Q: The target is a bacterial thymidylate synthase: MIELTTKIVQTPEILAASVDDETMAMDLESNNYYGMGRVGSHIWELLEQPLTIVELCSTLQKKFEVDSETCQRDVLPFVQQLVDEKLVRIVKA

The starting nanobody, numbered sequentially rather than by an antibody scheme, is: QLQLVESGGGLVQAGGSMRLSCAASRNTRNTEVGWHRQAPGKQRELVAKIDGDRTDYADSVKGRFTISRDNTKNTVYLQMNSLKVEDTAVYYCAATLLLLDITYWGQGTQVTVSS

Predicted starting complex, target first:
């Protein structure tokens, strides 16, 4: 399970395209296709650079009306699914 | 990725009961799990789905079928009662990661209801 301070970054081999604030990603190894809505797409784009859940939420709060505790509670399960599907990877310190 | 294996299908007389199982390779928290069926020559149709504690059923099976989940066994069940010949189909388990809009499917299990 990831924590609020775990650094995460996009897996390099994932192909993604965005249209109208939505993202479709493809894992070439599995041939799986993934869809992400508006908030998920913003998180995905931010993870082009290594970030923690805390850092993600700080940036998201600039665009969305949400407090830190709510943001972190909602973002954590989503990023955990990204990790579980290997769309993102954990970066050591 | 997520793997699903169905079991429990077979031959049953009309009016009988049967329970299908869908074993998942990891927990299905934050995942909608559903049973679909496809009769010969027909399109695949949703039969029942479960997301957390919420369930939903096709009108054709309401009151006769029950979907349930045992998170300790990573298994979703479909209890089918008062079976009809019209329930004959291949039944598929599907799991959807709603936030990533991807659906994983099992191989299917045949249910045959004889008169």
């Amino acid at each position: 399970m990831i924590e609020l301070t775990t650094k995460i970054v996009q897996t390099p081999e994932i192909l993604a395209a965005s249209v109208d604030d939505e993202t479709m990603a493809m894992d070439l190894e599995s041939n799986n296709y993934y869809g992400m809505g508006r908030v998920g797409s913003h998180i995905w784009e931010l993870l082009e650079q290594p970030l923690t859940i805390v850092e993600l939420c700080s940036t998201l709060q600039k665009k969305f009306e949400v407090d830190s505790e709510t943001c972190q509670r909602d973002v954590l399960p989503f990023v955990q699914q990204l990790v579980d599907e290997k769309l993102v990877r954990i970066v050591k310190a | 990725q997520l793997q699903l294996v169905e079991s429990g299908g077979g031959l049953v007389q009309a009016g009988g009961s049967m329970r299908l199982s869908c074993a998942a390779s990891r927990n299905t928290r934050n995942t909608e799990v559903g049973w679909h069926r496809q009769a010969p020559g027909k399109q695949r149709e949703l039969v029942a789905k479960i997301d957390g504690d919420r369930t939903d059923y096709a009108d054709s099976v309401k009151g006769r079928f029950t979907i349930s989940r045992d998170n300790t066994k990573n298994t979703v069940y479909l209890q089918m009662n008062s079976l009809k010949v019209e329930d004959t189909a291949v039944y598929y388990c599907a799991a959807t990661l709603l936030l990533l809009d991807i659906t994983y499917w099992g191989q299917g299990t045949q249910v045959t209801v004889s008169s």

A: All the structures and binding outcomes here are computed predictions, not measurements.

Q: True or false: Y to M at position 104, in the binder's CDR3, changes binding very little.

A: False; predicted binding deteriorates. Y104 rests against the target's E85 and hydrogen bonds to it. Methionine has neither ring nor hydroxyl, and the variant cannot be placed reliably.

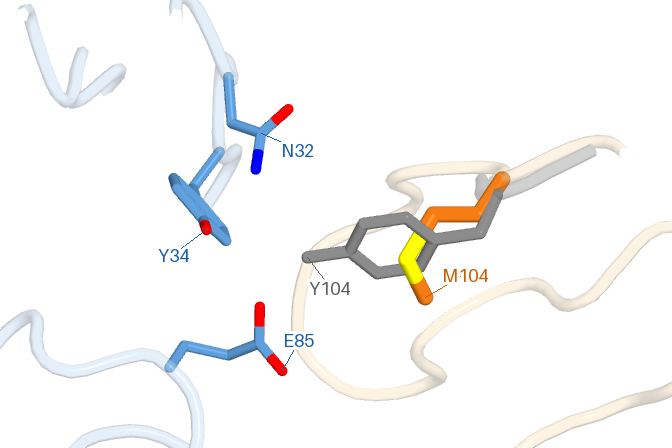
Y to M at position 104, overlaid on the earlier pose, with the old side chain gray, the new one orange and target N32, Y34 and E85 blue. The close-ups each come from a single predicted structure, whose polar contacts are dashed; the text counts only contacts that most of the models share.

Q: Should I to D at position 102 and Y to D at position 104 go into affinity maturation together?

A: No; they are predicted to undermine binding, and no dependable pose emerges. Binder I102 lies against target N32 and Y34. Lost nonpolar surface or added negative charge near target E85 could be responsible.

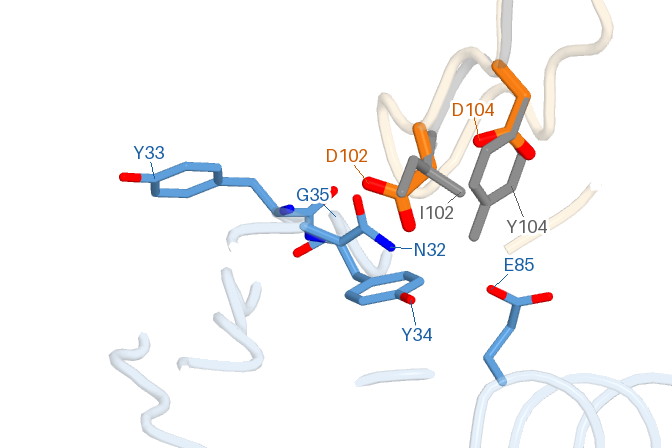
I to D at position 102 and Y to D at position 104, overlaid on the earlier pose near target N32, Y34 and E85.

Q: Would L to Y at position 99, in CDR3, make a stronger or weaker candidate?

A: Much stronger, by prediction, and it becomes the template for further changes. Leucine touches only target F78, while the broader tyrosine also reaches P77 and Q81, with a backbone hydrogen bond to Q81. Elsewhere, binder R29 gains contact with target Q80 and a salt bridge to D84, though binder L100 loses target F78.

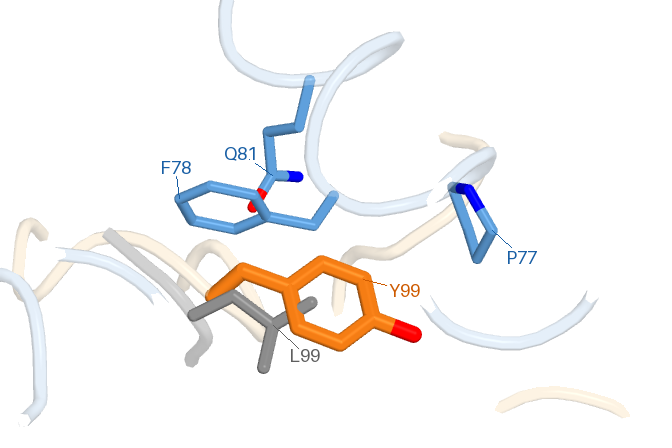
L to Y at position 99, beside target P77, F78 and Q81.

Q: I'm deciding whether to order Y to H at position 99. Does it bind better or worse than the template?

A: Worse; modelled binding drops. Histidine keeps the contacts with target F78 and Q81, but its smaller ring loses P77, which may contribute.

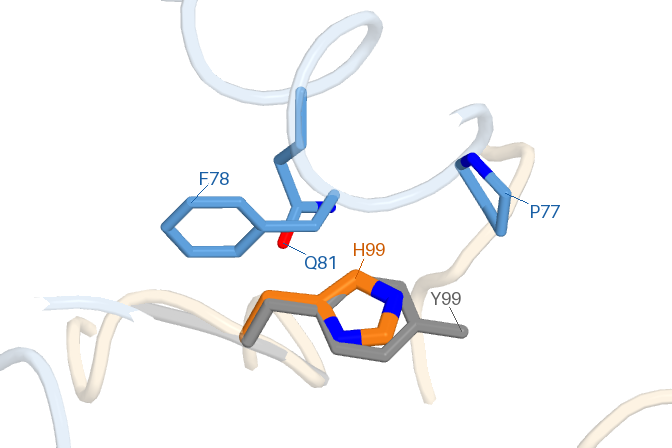
Y to H at position 99, beside target P77, F78 and Q81.

Q: In which direction does D to R at position 101, in CDR3, push binding?

A: Upward, in the prediction, making this the new template. Both residues sit against target G35, but arginine trades a backbone hydrogen bond there for a salt bridge with target E22. That charge pairing seems to outweigh both the lost bond and binder R29's lost contact with target Q80.

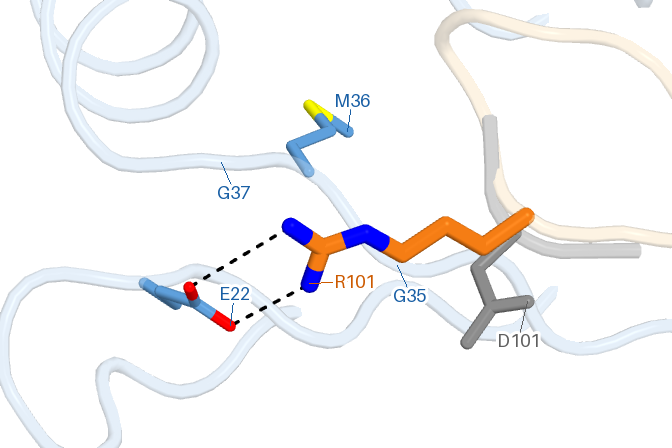
D to R at position 101, near target E22 and G35.

Q: Does Y to I at position 99 impair binding?

A: Yes, predicted binding is badly impaired. Isoleucine still touches target P77, F78 and Q81, but binder L97, L100 and Y104 lose contacts with target Q81, L87 and N32, respectively. Branching close to the backbone may shift the loop.

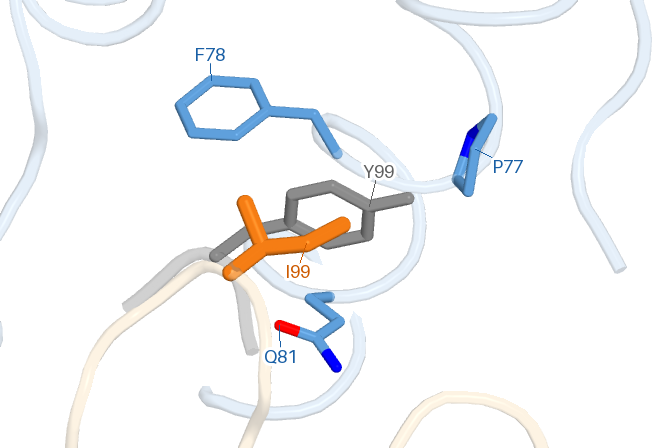
Y to I at position 99, beside target P77, F78 and Q81.

Q: True or false: L to R at position 97, in CDR3, makes little difference.

A: False; computed binding deteriorates sharply, leaving the pose uncertain. Leucine lies across target Q81 and E85. A flexible, charged arginine may replace that packing poorly, despite the acid nearby.

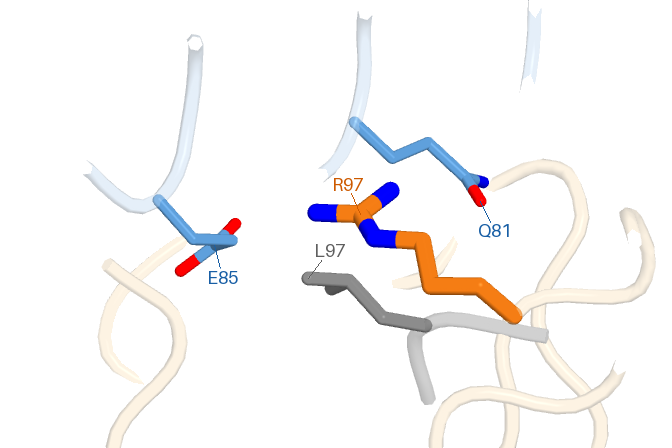
L to R at position 97, near target Q81 and E85.

Q: Should I to P at position 102 be carried forward?

A: No; it is expected to undermine binding severely, and no trustworthy pose results. Isoleucine fits against target N32 and Y34. Proline offers less reach and constrains the backbone, possibly distorting CDR3.

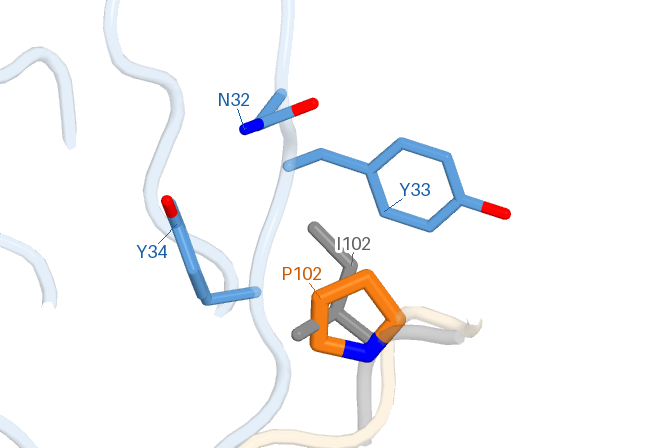
I to P at position 102, near target N32, Y33 and Y34.

Q: Would R to F at position 101 with Y to N at position 104 be stronger or weaker?

A: Far weaker, as modelled, with no reliable placement. Phenylalanine cannot form the salt bridge to target E22, and asparagine is much shorter than the tyrosine, which in this template hydrogen bonds to target N32 and E85. Either loss could matter.

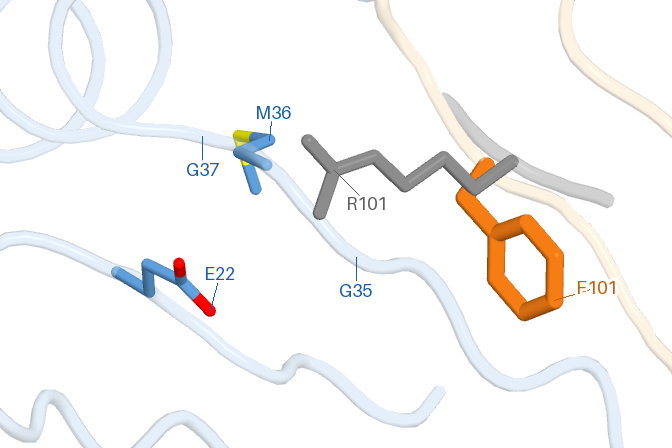
R to F at position 101, near target E22 and G35.

Q: If I order Y to G at position 104, should I expect better or worse binding?

A: Much worse; predicted binding falls and the pose is unresolved. Glycine leaves no side chain to link target N32 and E85, which suggests that the tyrosine is an anchor.

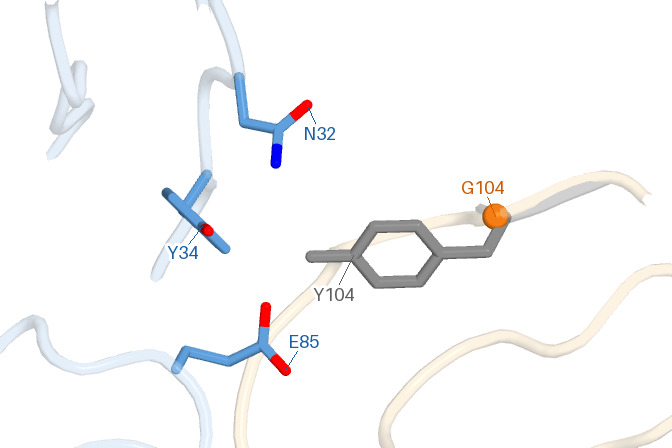
Y to G at position 104, overlaid on the earlier pose near target N32, Y34 and E85.

Q: Which way does R to Y at position 101 with I to P at position 102 push binding?

A: Steeply downward, by prediction, without a convincing pose. The side chains that meet target E22, N32 and Y34 are replaced. Proline alone is already very damaging, so this says little about the tyrosine.

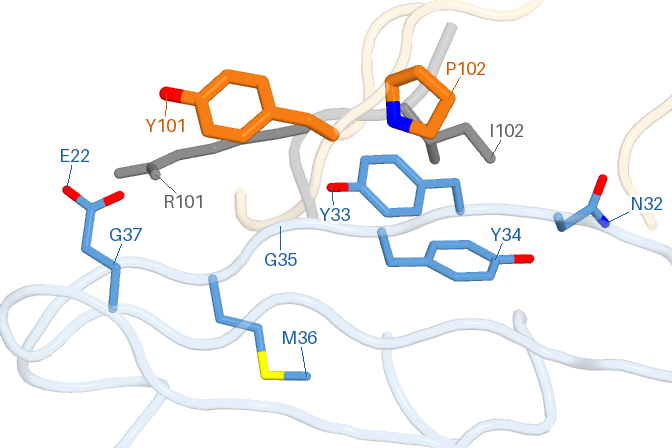
R to Y at position 101 and I to P at position 102, near target E22, N32, Y34 and G35.

Q: Does R to Y at position 26, in CDR1, impair binding?

A: No; computed binding is about the same, and the template stays. Salt bridges to target D84 and E85 give way to a hydrogen bond with E85, while packing against D84 persists. Binder L2 gains a backbone hydrogen bond to target E85, and binder N30 loses one to target Q81. These exchanges appear to balance.

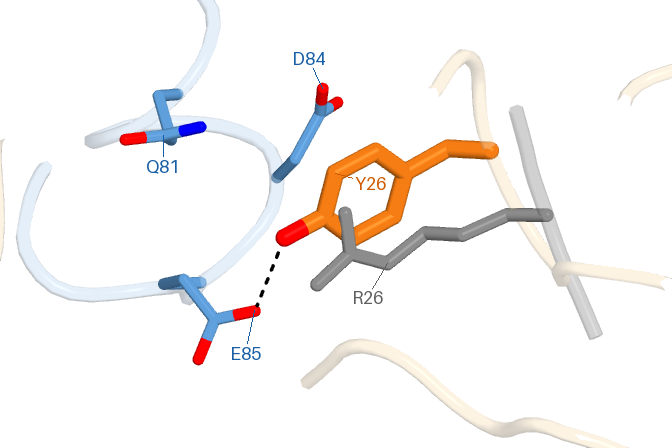
R to Y at position 26, near target Q81, D84 and E85.

Q: True or false: L to T at position 97 hardly alters binding.

A: False; modelled binding deteriorates. The smaller, more polar threonine keeps target Q81 but loses E85. New contacts from binder Q1 to target D27 and binder R29 to target Q80 apparently do not compensate.

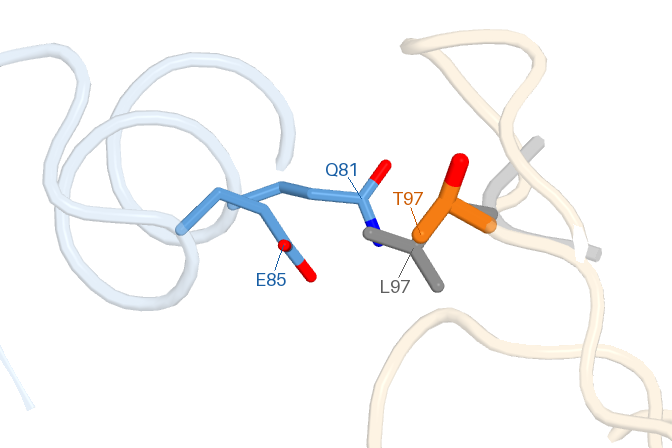
L to T at position 97, near target Q81 and E85.

Q: Should R to W at position 26 go into affinity maturation?

A: No; it is predicted to weaken binding greatly, and its placement is uncertain. Tyrosine also gives up the salt bridges to target D84 and E85 yet is tolerated, so tryptophan's bulk or shape is a likelier cause than lost charge.

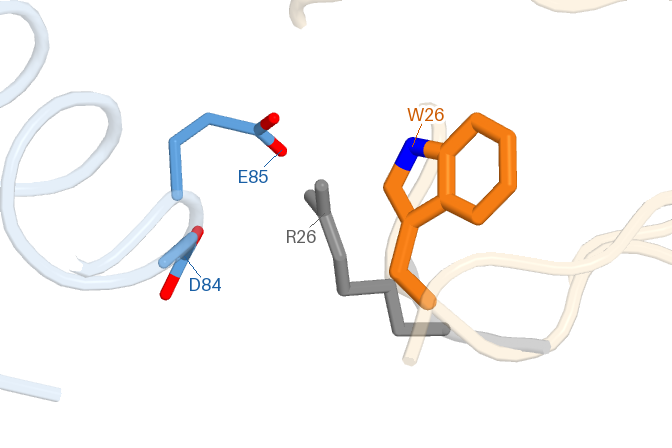
R to W at position 26, overlaid on the earlier pose near target D84 and E85.

Q: Would R to K at position 29, in CDR1, with I to L at position 102 be stronger or weaker?

A: Neither; it is predicted to be about equivalent, so the template stays. Here R29 only grazes target M1 and Q81, and lysine makes no lasting contact. Leucine, similar to isoleucine in size and hydrophobicity, keeps the packing against target N32 and Y34.

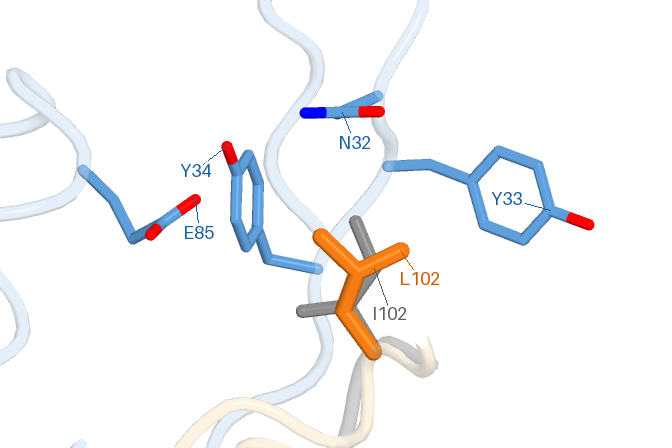
I to L at position 102, near target N32 and Y34.

Q: I'm considering T to N at position 31, in CDR1. Is it better or worse than the template?

A: Worse; expected binding drops. Both residues merely brush target Q81, so their own contacts do not explain it. Neighbouring binder N30 loses its backbone hydrogen bond to Q81, suggesting an indirect effect.

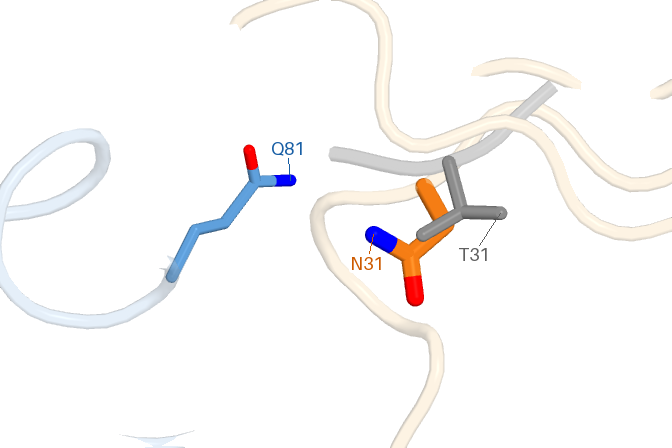
T to N at position 31, near target Q81.

Q: In which direction does L to Y at position 97 with Y to L at position 99 move binding?

A: Upward, as computed, and this becomes the template. Y97 keeps target Q81 and E85 and adds packing and a hydrogen bond with D84, to which binder N30 now also hydrogen bonds. L99 retains target P77, F78 and Q81, adding a backbone hydrogen bond to Q81. The extra reach to D84 plausibly helps, but neither change is isolated.

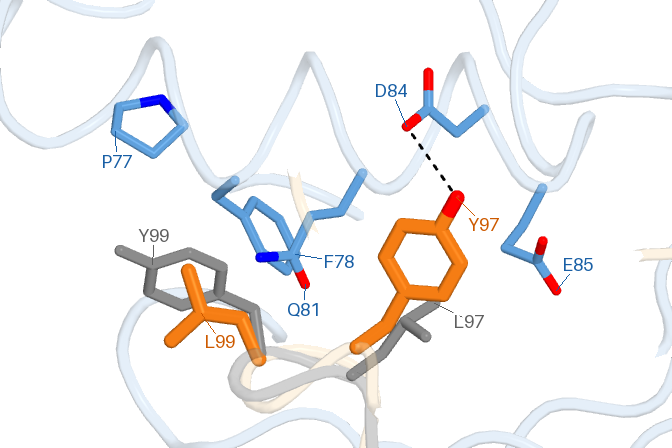
L to Y at position 97 and Y to L at position 99, beside target P77, F78, Q81, D84 and E85.

Q: Does N to H at position 30, in CDR1, with R to Y at position 101 impair binding?

A: Yes, predicted binding suffers heavily, with no settled pose. N30 hydrogen bonds to target Q81 and D84, and R101 pairs with target E22. Disrupting either site could account for the drop.

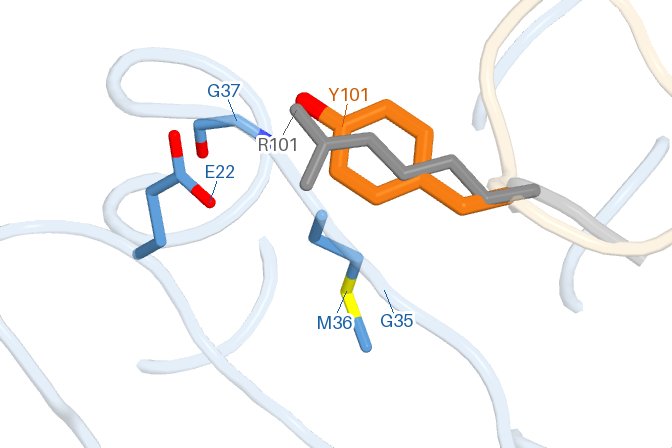
R to Y at position 101, near target E22 and G35.

Q: True or false: R to T at position 101 changes binding very little.

A: False; modelled binding deteriorates greatly. Threonine still touches target G35 and hydrogen bonds to its backbone, but the salt bridge to target E22 is gone, pointing to the value of a long, positive side chain.

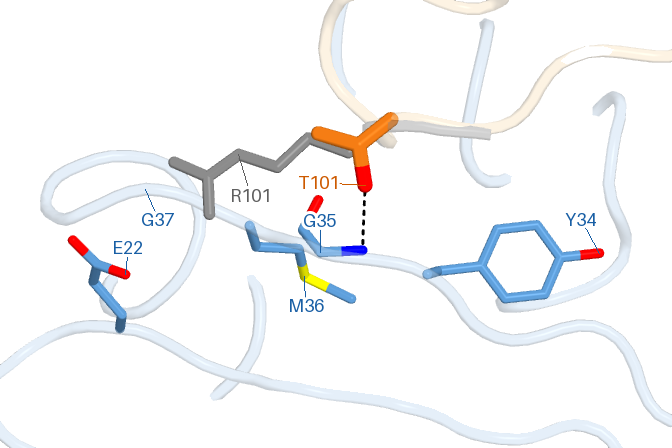
R to T at position 101, near target E22, Y34 and G35.

Q: Which design ranks best overall?

A: The one with L to Y at position 97 and D to R at position 101, with position 99 back at leucine. It is predicted to bind far better than the start, with a confidently modelled interface.

Its sequence is: QLQLVESGGGLVQAGGSMRLSCAASRNTRNTEVGWHRQAPGKQRELVAKIDGDRTDYADSVKGRFTISRDNTKNTVYLQMNSLKVEDTAVYYCAATYLLLRITYWGQGTQVTVSS

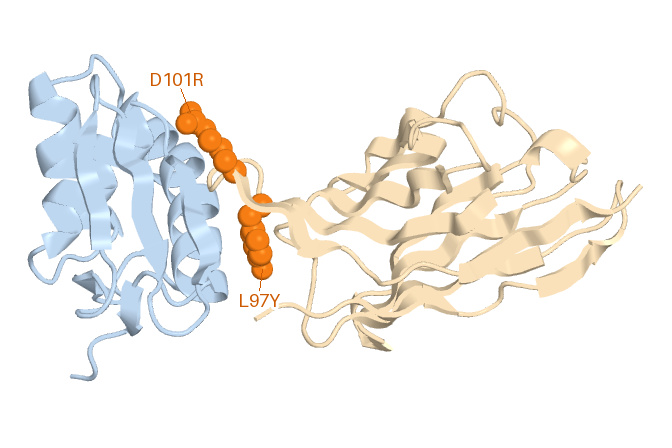
The whole final complex, with the target pale blue, the binder pale orange and side chains that differ from the start as orange spheres.

Q: What does this target want from a binder?

A: The predictions favor a CDR3 that covers both the target's helix from P77 to E85 and its strand from N32 to M36. Binder L100, never varied here, sits between them among target Y34, M36, F78, L82 and L87, pairing backbones with G35. Around it, they favor arginine at 101 for target E22, isoleucine or probably leucine at 102 for target N32 and Y34, and tyrosine at 104 for target N32 and E85.

Along the helix, the preferred pair is tyrosine at 97 with leucine at 99, although tyrosine does best at 99 when 97 is leucine. In CDR1, binder N30 hydrogen bonds to target Q81 and D84, and either arginine or tyrosine at 26 can engage target E85.

The predictions argue against giving up the positive charge at 101 or the tyrosine at 104. They also disfavor proline at 102, isoleucine or histidine at 99, arginine or threonine at 97, asparagine at 31 and tryptophan at 26.